# Designing a minibinder for a bacterial SCP domain

An arginine projects from a helix of the target, offering a binder both a positive charge and a long stalk to lie against. It belongs to the bacterial SCP orthologue domain-containing protein of Corynebacterium argentoratense.

Target sequence: MSAHNTPSINQQVASWARGAAETPSRSLLASAVRETVAYAASLRPGKSVELRVPPFAAAQLIDGPAHKRGTPPNVVEISPKDWILCVLGEQTINDAASASLSGTRAGEVQSVLDHMAG

Starting minibinder, 91 residues: MEYGLTHQEIAEDLLRMKEYVIYEAGLDSEEESLEAFEKIFKKYFEYLVKRMIEEGYSEEQIKRRVKWIFEVKENAKLDIIEYWEKKRAAQ

A model of the two together, with the target as the first chain:
Amino acid sequence: MSAHNTPSINQQVASWARGAAETPSRSLLASAVRETVAYAASLRPGKSVELRVPPFAAAQLIDGPAHKRGTPPNVVEISPKDWILCVLGEQTINDAASASLSGTRAGEVQSVLDHMAG
Amino acid sequence: MEYGLTHQEIAEDLLRMKEYVIYEAGLDSEEESLEAFEKIFKKYFEYLVKRMIEEGYSEEQIKRRVKWIFEVKENAKLDIIEYWEKKRAAQ
């Protein structure tokens, strides 16, 4: 990982998420979401929270008690557009319009997002 | 603990199947690739549904997994289509 710790997001994807450009190709958006979700999981590995960005990616992250089989205790589901805005540091996970947070620790995804923006 | 049926594992499985169809199966066309992917997906889906029932998932839990499975499946199918579009454009 680079010492600058700067996530790279395709400029068309970022501009689109901000409402400043047309929808990017599906492949550009898919790459951006898959890469940033994987990076988020690498920063705080664990199984306490499940992050879902349909239809592109899901990952478990953040250390602590794991899910019971079939009953995840902490879940964040968010649209690709809103996820990208969060990664860019332009909104918080709790303020994202499409975000659905379930479980008392789901909001801890914000601590990972804070590191991604810095 | 979660085993084999997490949203992450399902996404990884379906993306691996797509990569097999594109890079490993030795197929010669978009049509062959999509047919192979659909065949593999059907067996995988039947296995997952059977396993969720055997593991005691509620109807609501199964419905949520099925929605996710098809969302990822359709997106992986689009990866296959785009691979062949790029290959044709490079000729």

All structures and binding effects here are computed rather than measured. Each variant is built on and compared with the working design, the best so far. Residues belong to the binder unless marked as the target's.

## The target's arginines and proline pair

Glu2 grazes target His67 and Lys68, Gln8 and Trp68 meet around target Ala58, and Asn75 hydrogen-bonds to target Arg26 and Arg34. Does E2Q+Q8S+W68E+N75Y make association less stable?

Prediction: Yes, much less stable. No reliable pose emerges. A charge replacing tryptophan and a bulky ring replacing asparagine are both plausible causes.

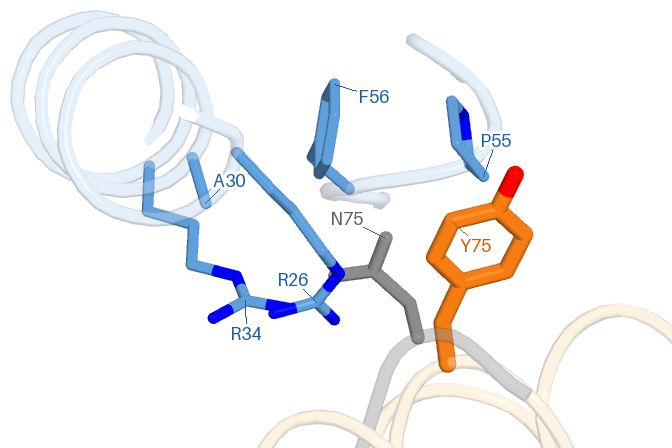
N75Y near target Arg26, Arg34 and Phe56, with the old side chain gray, the new one orange and target residues blue. Each close-up shows one of several predicted models, with close polar atoms joined by dashes; the text follows the consensus of the predictions, so the two can differ.

Asn75 and Asp79 both engage target Arg26 and Arg34. Claim: N75S+D79S makes a better binder. Agree or disagree?

Prediction: Disagree; it binds far worse. Its placement is uncertain, and serines may be too short to reach the arginines.

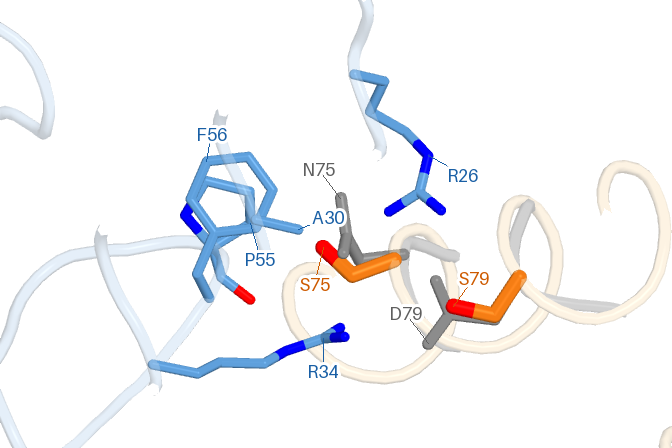
N75S+D79S laid onto the earlier pose, near target Arg26 and Arg34.

Asn75 also rests on target Pro55 and Phe56, and Leu78 on target Arg26. Is N75W+L78D a stronger or weaker binder?

Prediction: Much weaker. There is no dependable pose to inspect, but tryptophan may crowd the site while aspartate gives up nonpolar contact.

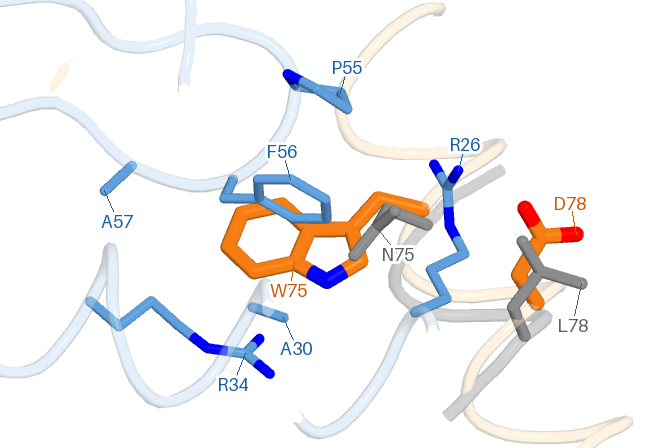
N75W+L78D beside target Arg26, Pro55 and Phe56.

## The target's strands and neighboring helix

His7 contacts target Glu50 and Arg52, Leu15 lies against target Arg34, and Glu24 has no lasting contact. Is it correct that H7L+L15Q+E24G outperforms the working design?

Prediction: Correct, and all three replacements are carried forward. In a shifted pose, Leu7 covers target Glu50, Arg52 and Ala58, Gln15 only grazes target Arg34, and Lys67 pairs with target Glu77, while Gln8 loses its hold. No single replacement can take the credit.

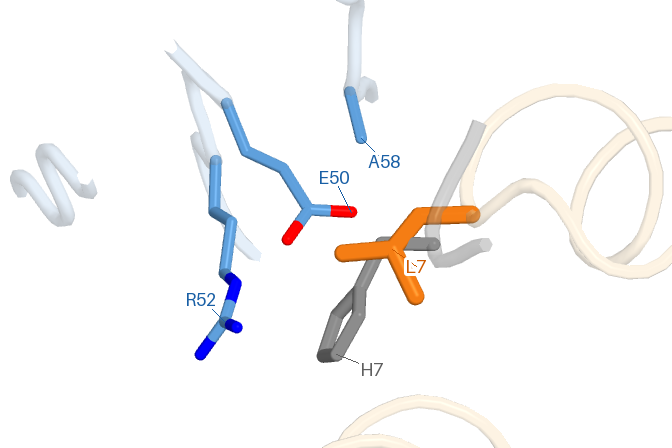
H7L beside target Glu50, Arg52 and Ala58.

Arg64 lies against the similarly charged target Arg52, and Asp79 forms a salt bridge with target Arg26. Is binding preserved, improved or reduced following R64A+D79A?

Prediction: Greatly reduced. Both alanines scarcely reach their partners, and Asn75 loses a backbone hydrogen bond to target Arg26. Lost contact probably outweighs any relief from repulsion.

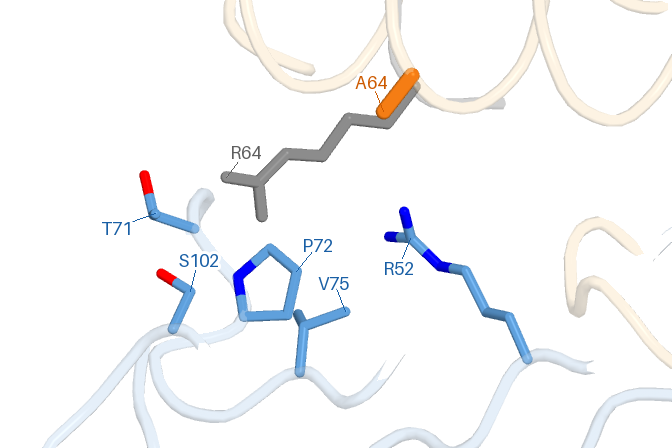
R64A near target Arg52 and Thr71.

Gln15 grazes target Arg34, Arg64 meets target Arg52, and Asp79 and Glu82 pair with target Arg26. After Q15M+R64F+D79L+E82D, does binding go down?

Prediction: Yes, steeply. The complex is poorly defined, perhaps because both acidic partners of target Arg26 change together.

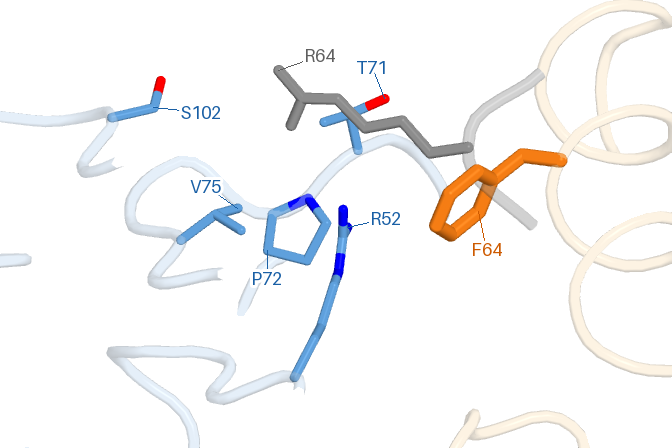
R64F near target Arg52 and Thr71.

Gln61 touches target Thr71, Trp68 covers target Pro54, Ala57 and Ala58, Val72 brushes target Pro55, and Glu82 pairs with target Arg26. Does Q61N+W68L+V72I+E82Q destabilize association?

Prediction: Yes, severely. No convincing pose appears. Leucine probably cannot cover what the broad indole ring does, and neutralizing Glu82 may add to the cost.

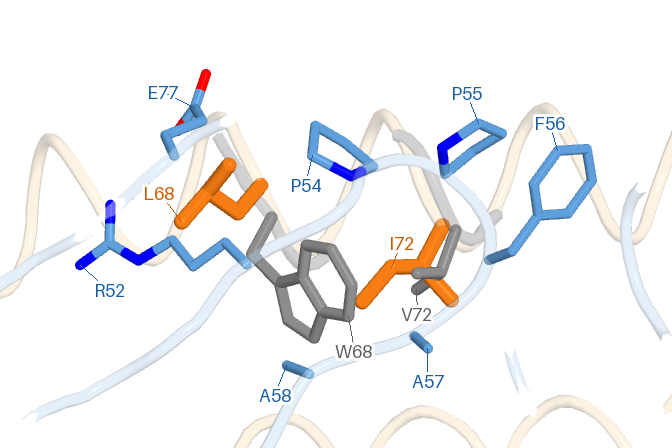
W68L+V72I laid onto the earlier pose, near target Pro54, Pro55 and Ala58.

Lys67 pairs with target Glu77, while Asn75 and Glu82 hold target Arg26. Claim: K67E+N75D+E82K binds better. Agree or disagree?

Prediction: Disagree; it binds much worse. The pose is unresolved, but both charge reversals could turn attraction into repulsion.

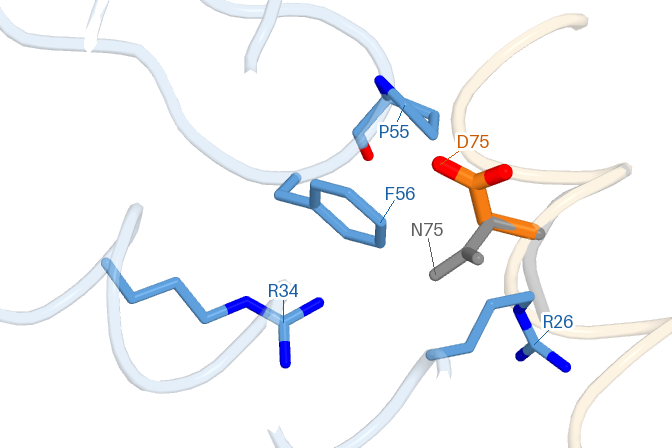
N75D laid onto the earlier pose, near target Arg26, Arg34 and Phe56.

Gln8 skims target Ala58 and Ala59, Glu60 has no stable partner, Arg64 meets target Arg52, and Glu82 pairs with target Arg26. Is Q8Y+E60I+R64F+E82D stronger or weaker?

Prediction: Far weaker, with no trustworthy pose. R64F+E82D again accompanies a loss, although tyrosine's bulk could also matter.

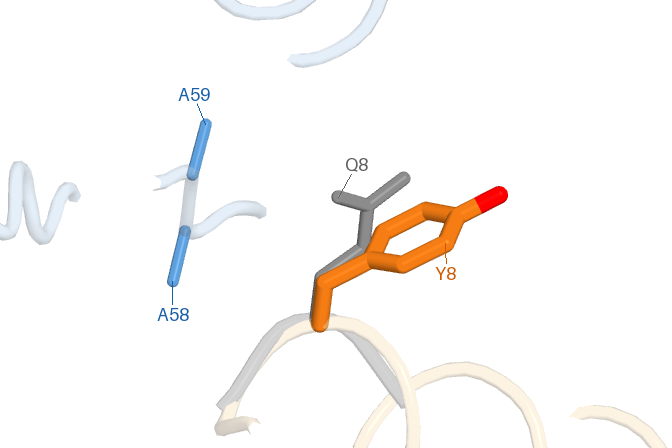
Q8Y laid onto the earlier pose, beside target Ala58 and Ala59.

Gln8 skims those same alanines, Ser58 makes no lasting contact, and Arg65 pairs with target Glu50. Is it correct that Q8L+S58N+R65F outperforms the working design?

Prediction: Incorrect; it falls far short. The binder cannot be placed reliably, and losing the Arg65 salt bridge is one possible reason.

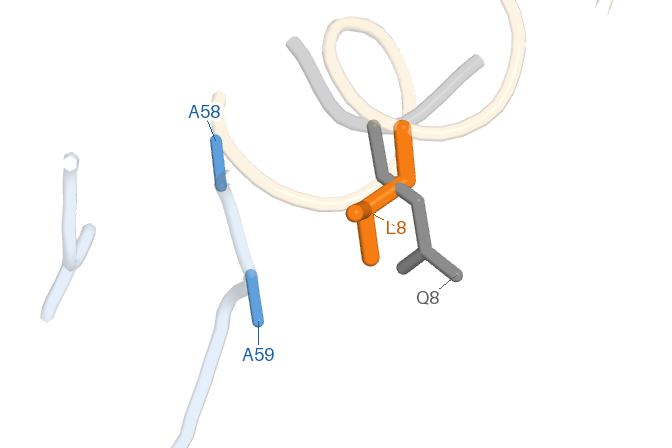
Q8L laid onto the earlier pose, beside target Ala58 and Ala59.

## Around target Arg52 and the adjoining loop

Gln61 rests on target Thr71, and Arg64 sits against target Arg52. Is binding preserved, improved or reduced following Q61E+R64E?

Prediction: Improved, so both replacements join the working design. Glu64 forms a salt bridge with target Arg52 and a hydrogen bond with target Thr71. Glu61 only brushes the loop, while Tyr57 settles against target Arg69 and Gly70. Exchanging repulsion for attraction is the likeliest explanation, though neither replacement is tested alone.

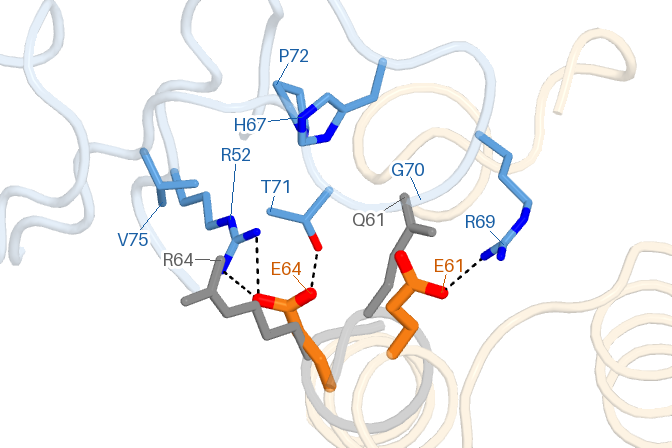
Q61E+R64E near target Arg52, Arg69, Gly70 and Thr71.

Ala11 has no regular contact, while Tyr57 lies on target Arg69 and Gly70. After A11V+Y57F, does binding go down?

Prediction: Yes, sharply. Val11 grazes target Phe56, Phe57 merely skims target Lys68, and Glu64 loses its bond to target Thr71. Added bulk or the missing hydroxyl may unsettle the fit against the loop.

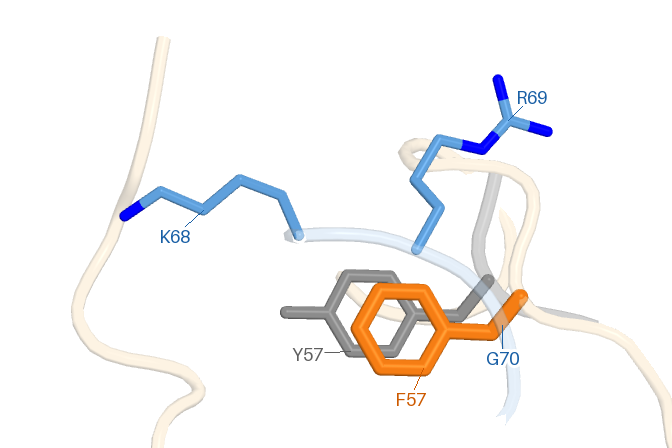
Y57F beside target Lys68, Arg69 and Gly70.

Arg65 now rests on target Gly70, and Glu71 brushes target Pro54 and Pro55. Does R65Y+E71G make association less stable?

Prediction: Yes, much less stable. Tyr65 hydrogen-bonds to target Thr71, but Glu64 stops doing so. Gly71 hardly reaches target Pro55, and its flexibility may weaken the binder's third helix.

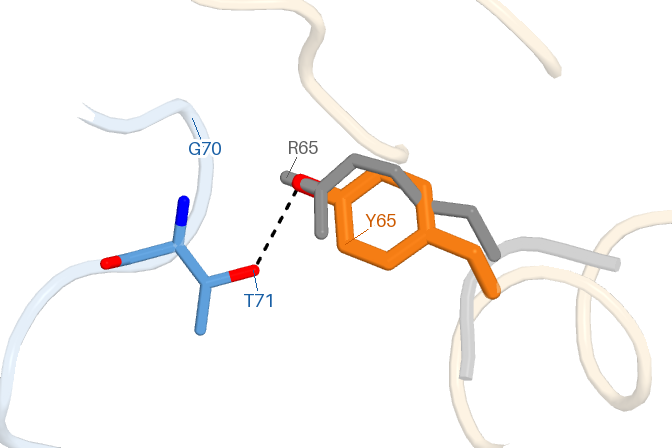
R65Y beside target Gly70 and Thr71.

## Along the binder's first and third helices

Ala11 and Tyr83 lack steady partners, and Glu71 skims the target's proline pair. Claim: A11V+E71M+Y83K binds better. Agree or disagree?

Prediction: Disagree; it binds far worse. Met71 lies on both prolines and Val11 grazes target Phe56 and Ala58, but Gln15, Glu64 and Arg65 lose contacts. A11V has now accompanied the same loop losses twice, making it a suspect.

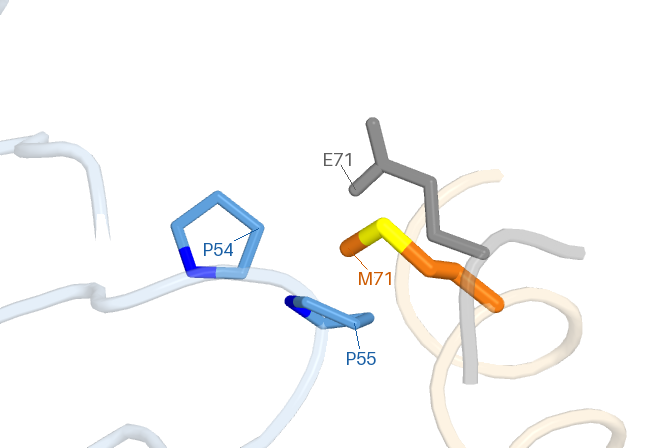
E71M beside target Pro54 and Pro55.

Glu61 brushes the target loop, while Asp79 and Glu82 pair with target Arg26. Is E61Q+D79G+E82D stronger or weaker?

Prediction: Weaker. Asp82 keeps its salt bridge, but Gly79 scarcely reaches target Arg26, and Asn75 loses its backbone bond there. Gln61 grazes target Thr71. Thinner coverage of the arginine may be responsible.

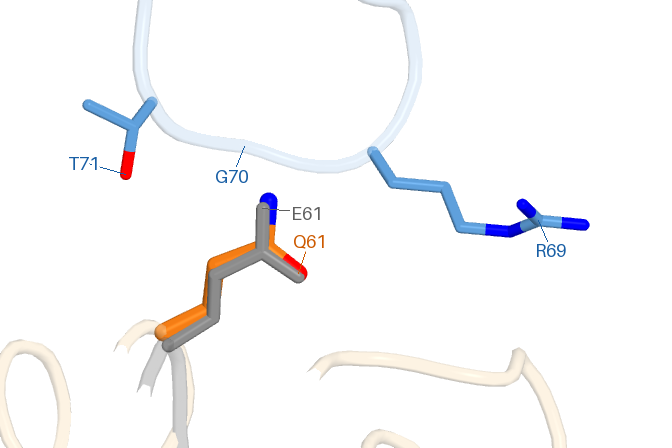
E61Q beside target Arg69, Gly70 and Thr71.

Glu2 has no steady contact, Arg65 touches target Gly70, Glu71 skims the target prolines, and Leu78 lies on target Arg26. Is it correct that E2R+R65K+E71D+L78A outperforms the working design?

Prediction: Incorrect; it greatly underperforms. Ala78 still meets target Arg26, but Lys65 leaves the loop and Asn75 parts from target Pro55. Several shortened side chains may together loosen the fit.

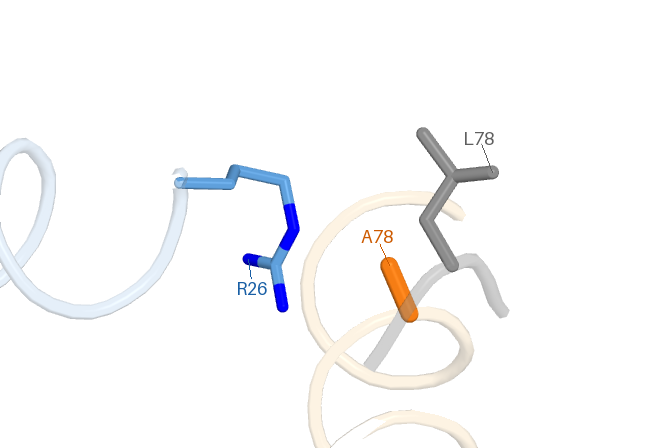
L78A beside target Arg26.

Glu64 holds target Arg52 and Thr71, and Asp79 pairs with target Arg26. Is binding preserved, improved or reduced following E64P+D79P?

Prediction: Drastically reduced, with no credible pose. Proline lacks a backbone hydrogen-bond donor, so these replacements probably distort the third helix as well as removing salt bridges.

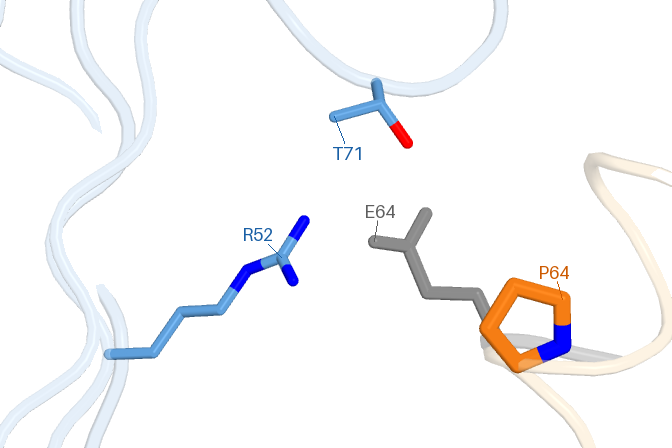
E64P laid onto the earlier pose, near target Arg52 and Thr71.

Leu7 lies on target Glu50 and Arg52, Gln15 rests on target Arg34, and Glu61 skims the target loop. After L7H+Q15L+E61Q, does binding go down?

Prediction: Yes, it goes down. His7 hydrogen-bonds to target Glu50, Leu15 meets target Arg34, and Gln61 touches target Gly70. However, Glu64 and Arg65 lose loop contacts, which may offset the gains.

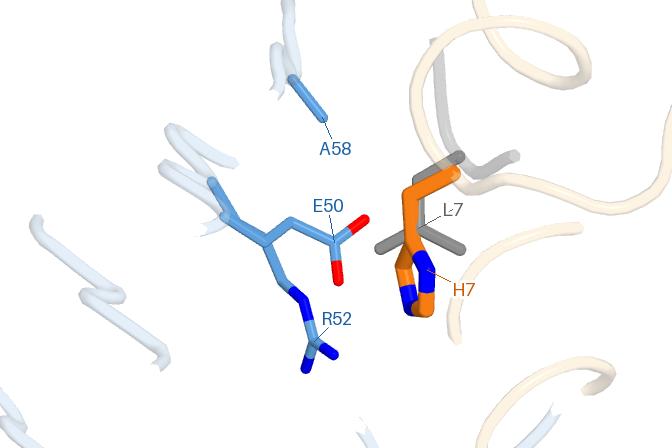
L7H beside target Glu50, Arg52 and Ala58.

Leu7 covers target Glu50 and Arg52, Glu71 brushes the target prolines, Asp79 pairs with target Arg26, and Tyr83 has no lasting contact. Does L7F+E71M+D79I+Y83K make association less stable?

Prediction: No, it becomes more stable, and all four replacements are kept. The pose shifts, with Phe7 on target Glu50 and Arg52, Met71 on target Pro54, and Ile79 on target Arg26 and Ser27. Lys83 has no partner. Broader nonpolar packing plausibly compensates for the lost salt bridge and hydrogen bonds.

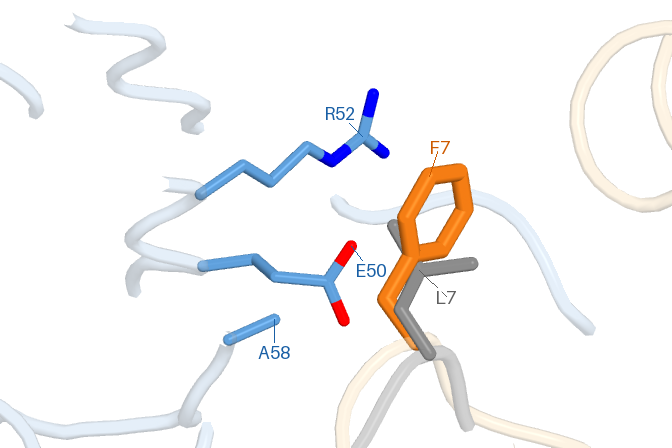
L7F beside target Glu50, Arg52 and Ala58.

## The whole interface

This last variant is the best overall, with a confidently modelled interface and far better predicted binding than the start. It carries H7F+L15Q+E24G+Q61E+R64E+E71M+D79I+Y83K.

Final sequence: MEYGLTFQEIAEDLQRMKEYVIYGAGLDSEEESLEAFEKIFKKYFEYLVKRMIEEGYSEEEIKERVKWIFMVKENAKLIIIEKWEKKRAAQ

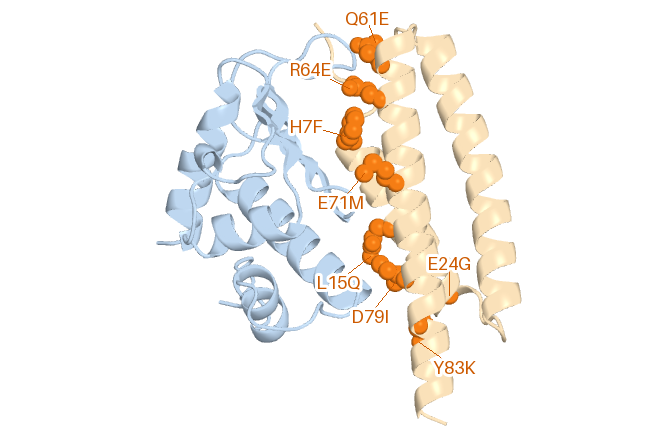
The final complex, with the target pale blue, the binder pale orange and side chains that differ from the start as orange spheres.

Because the replacements come in groups, preferences at single positions are inferences. The predictions favor a third helix with a broad aromatic, Trp68, over target Pro54, Pro55, Ala57 and Ala58, and a compact amide, Asn75, hydrogen-bonding to target Arg26. Around that arginine they favor nonpolar Leu78 and the long, acidic Glu82, while position 79 accommodates aspartate or, in the final combination, isoleucine.

Near target Arg52, they favor a hydrophobic residue at binder position 7 and glutamate at 64, with Tyr57, Glu61 and Arg65 lining the target loop. They weigh against bulky rings at 75, valine at 11, tiny side chains at 79, replacing Trp68 or Glu82, and putting glycine or proline into the third helix.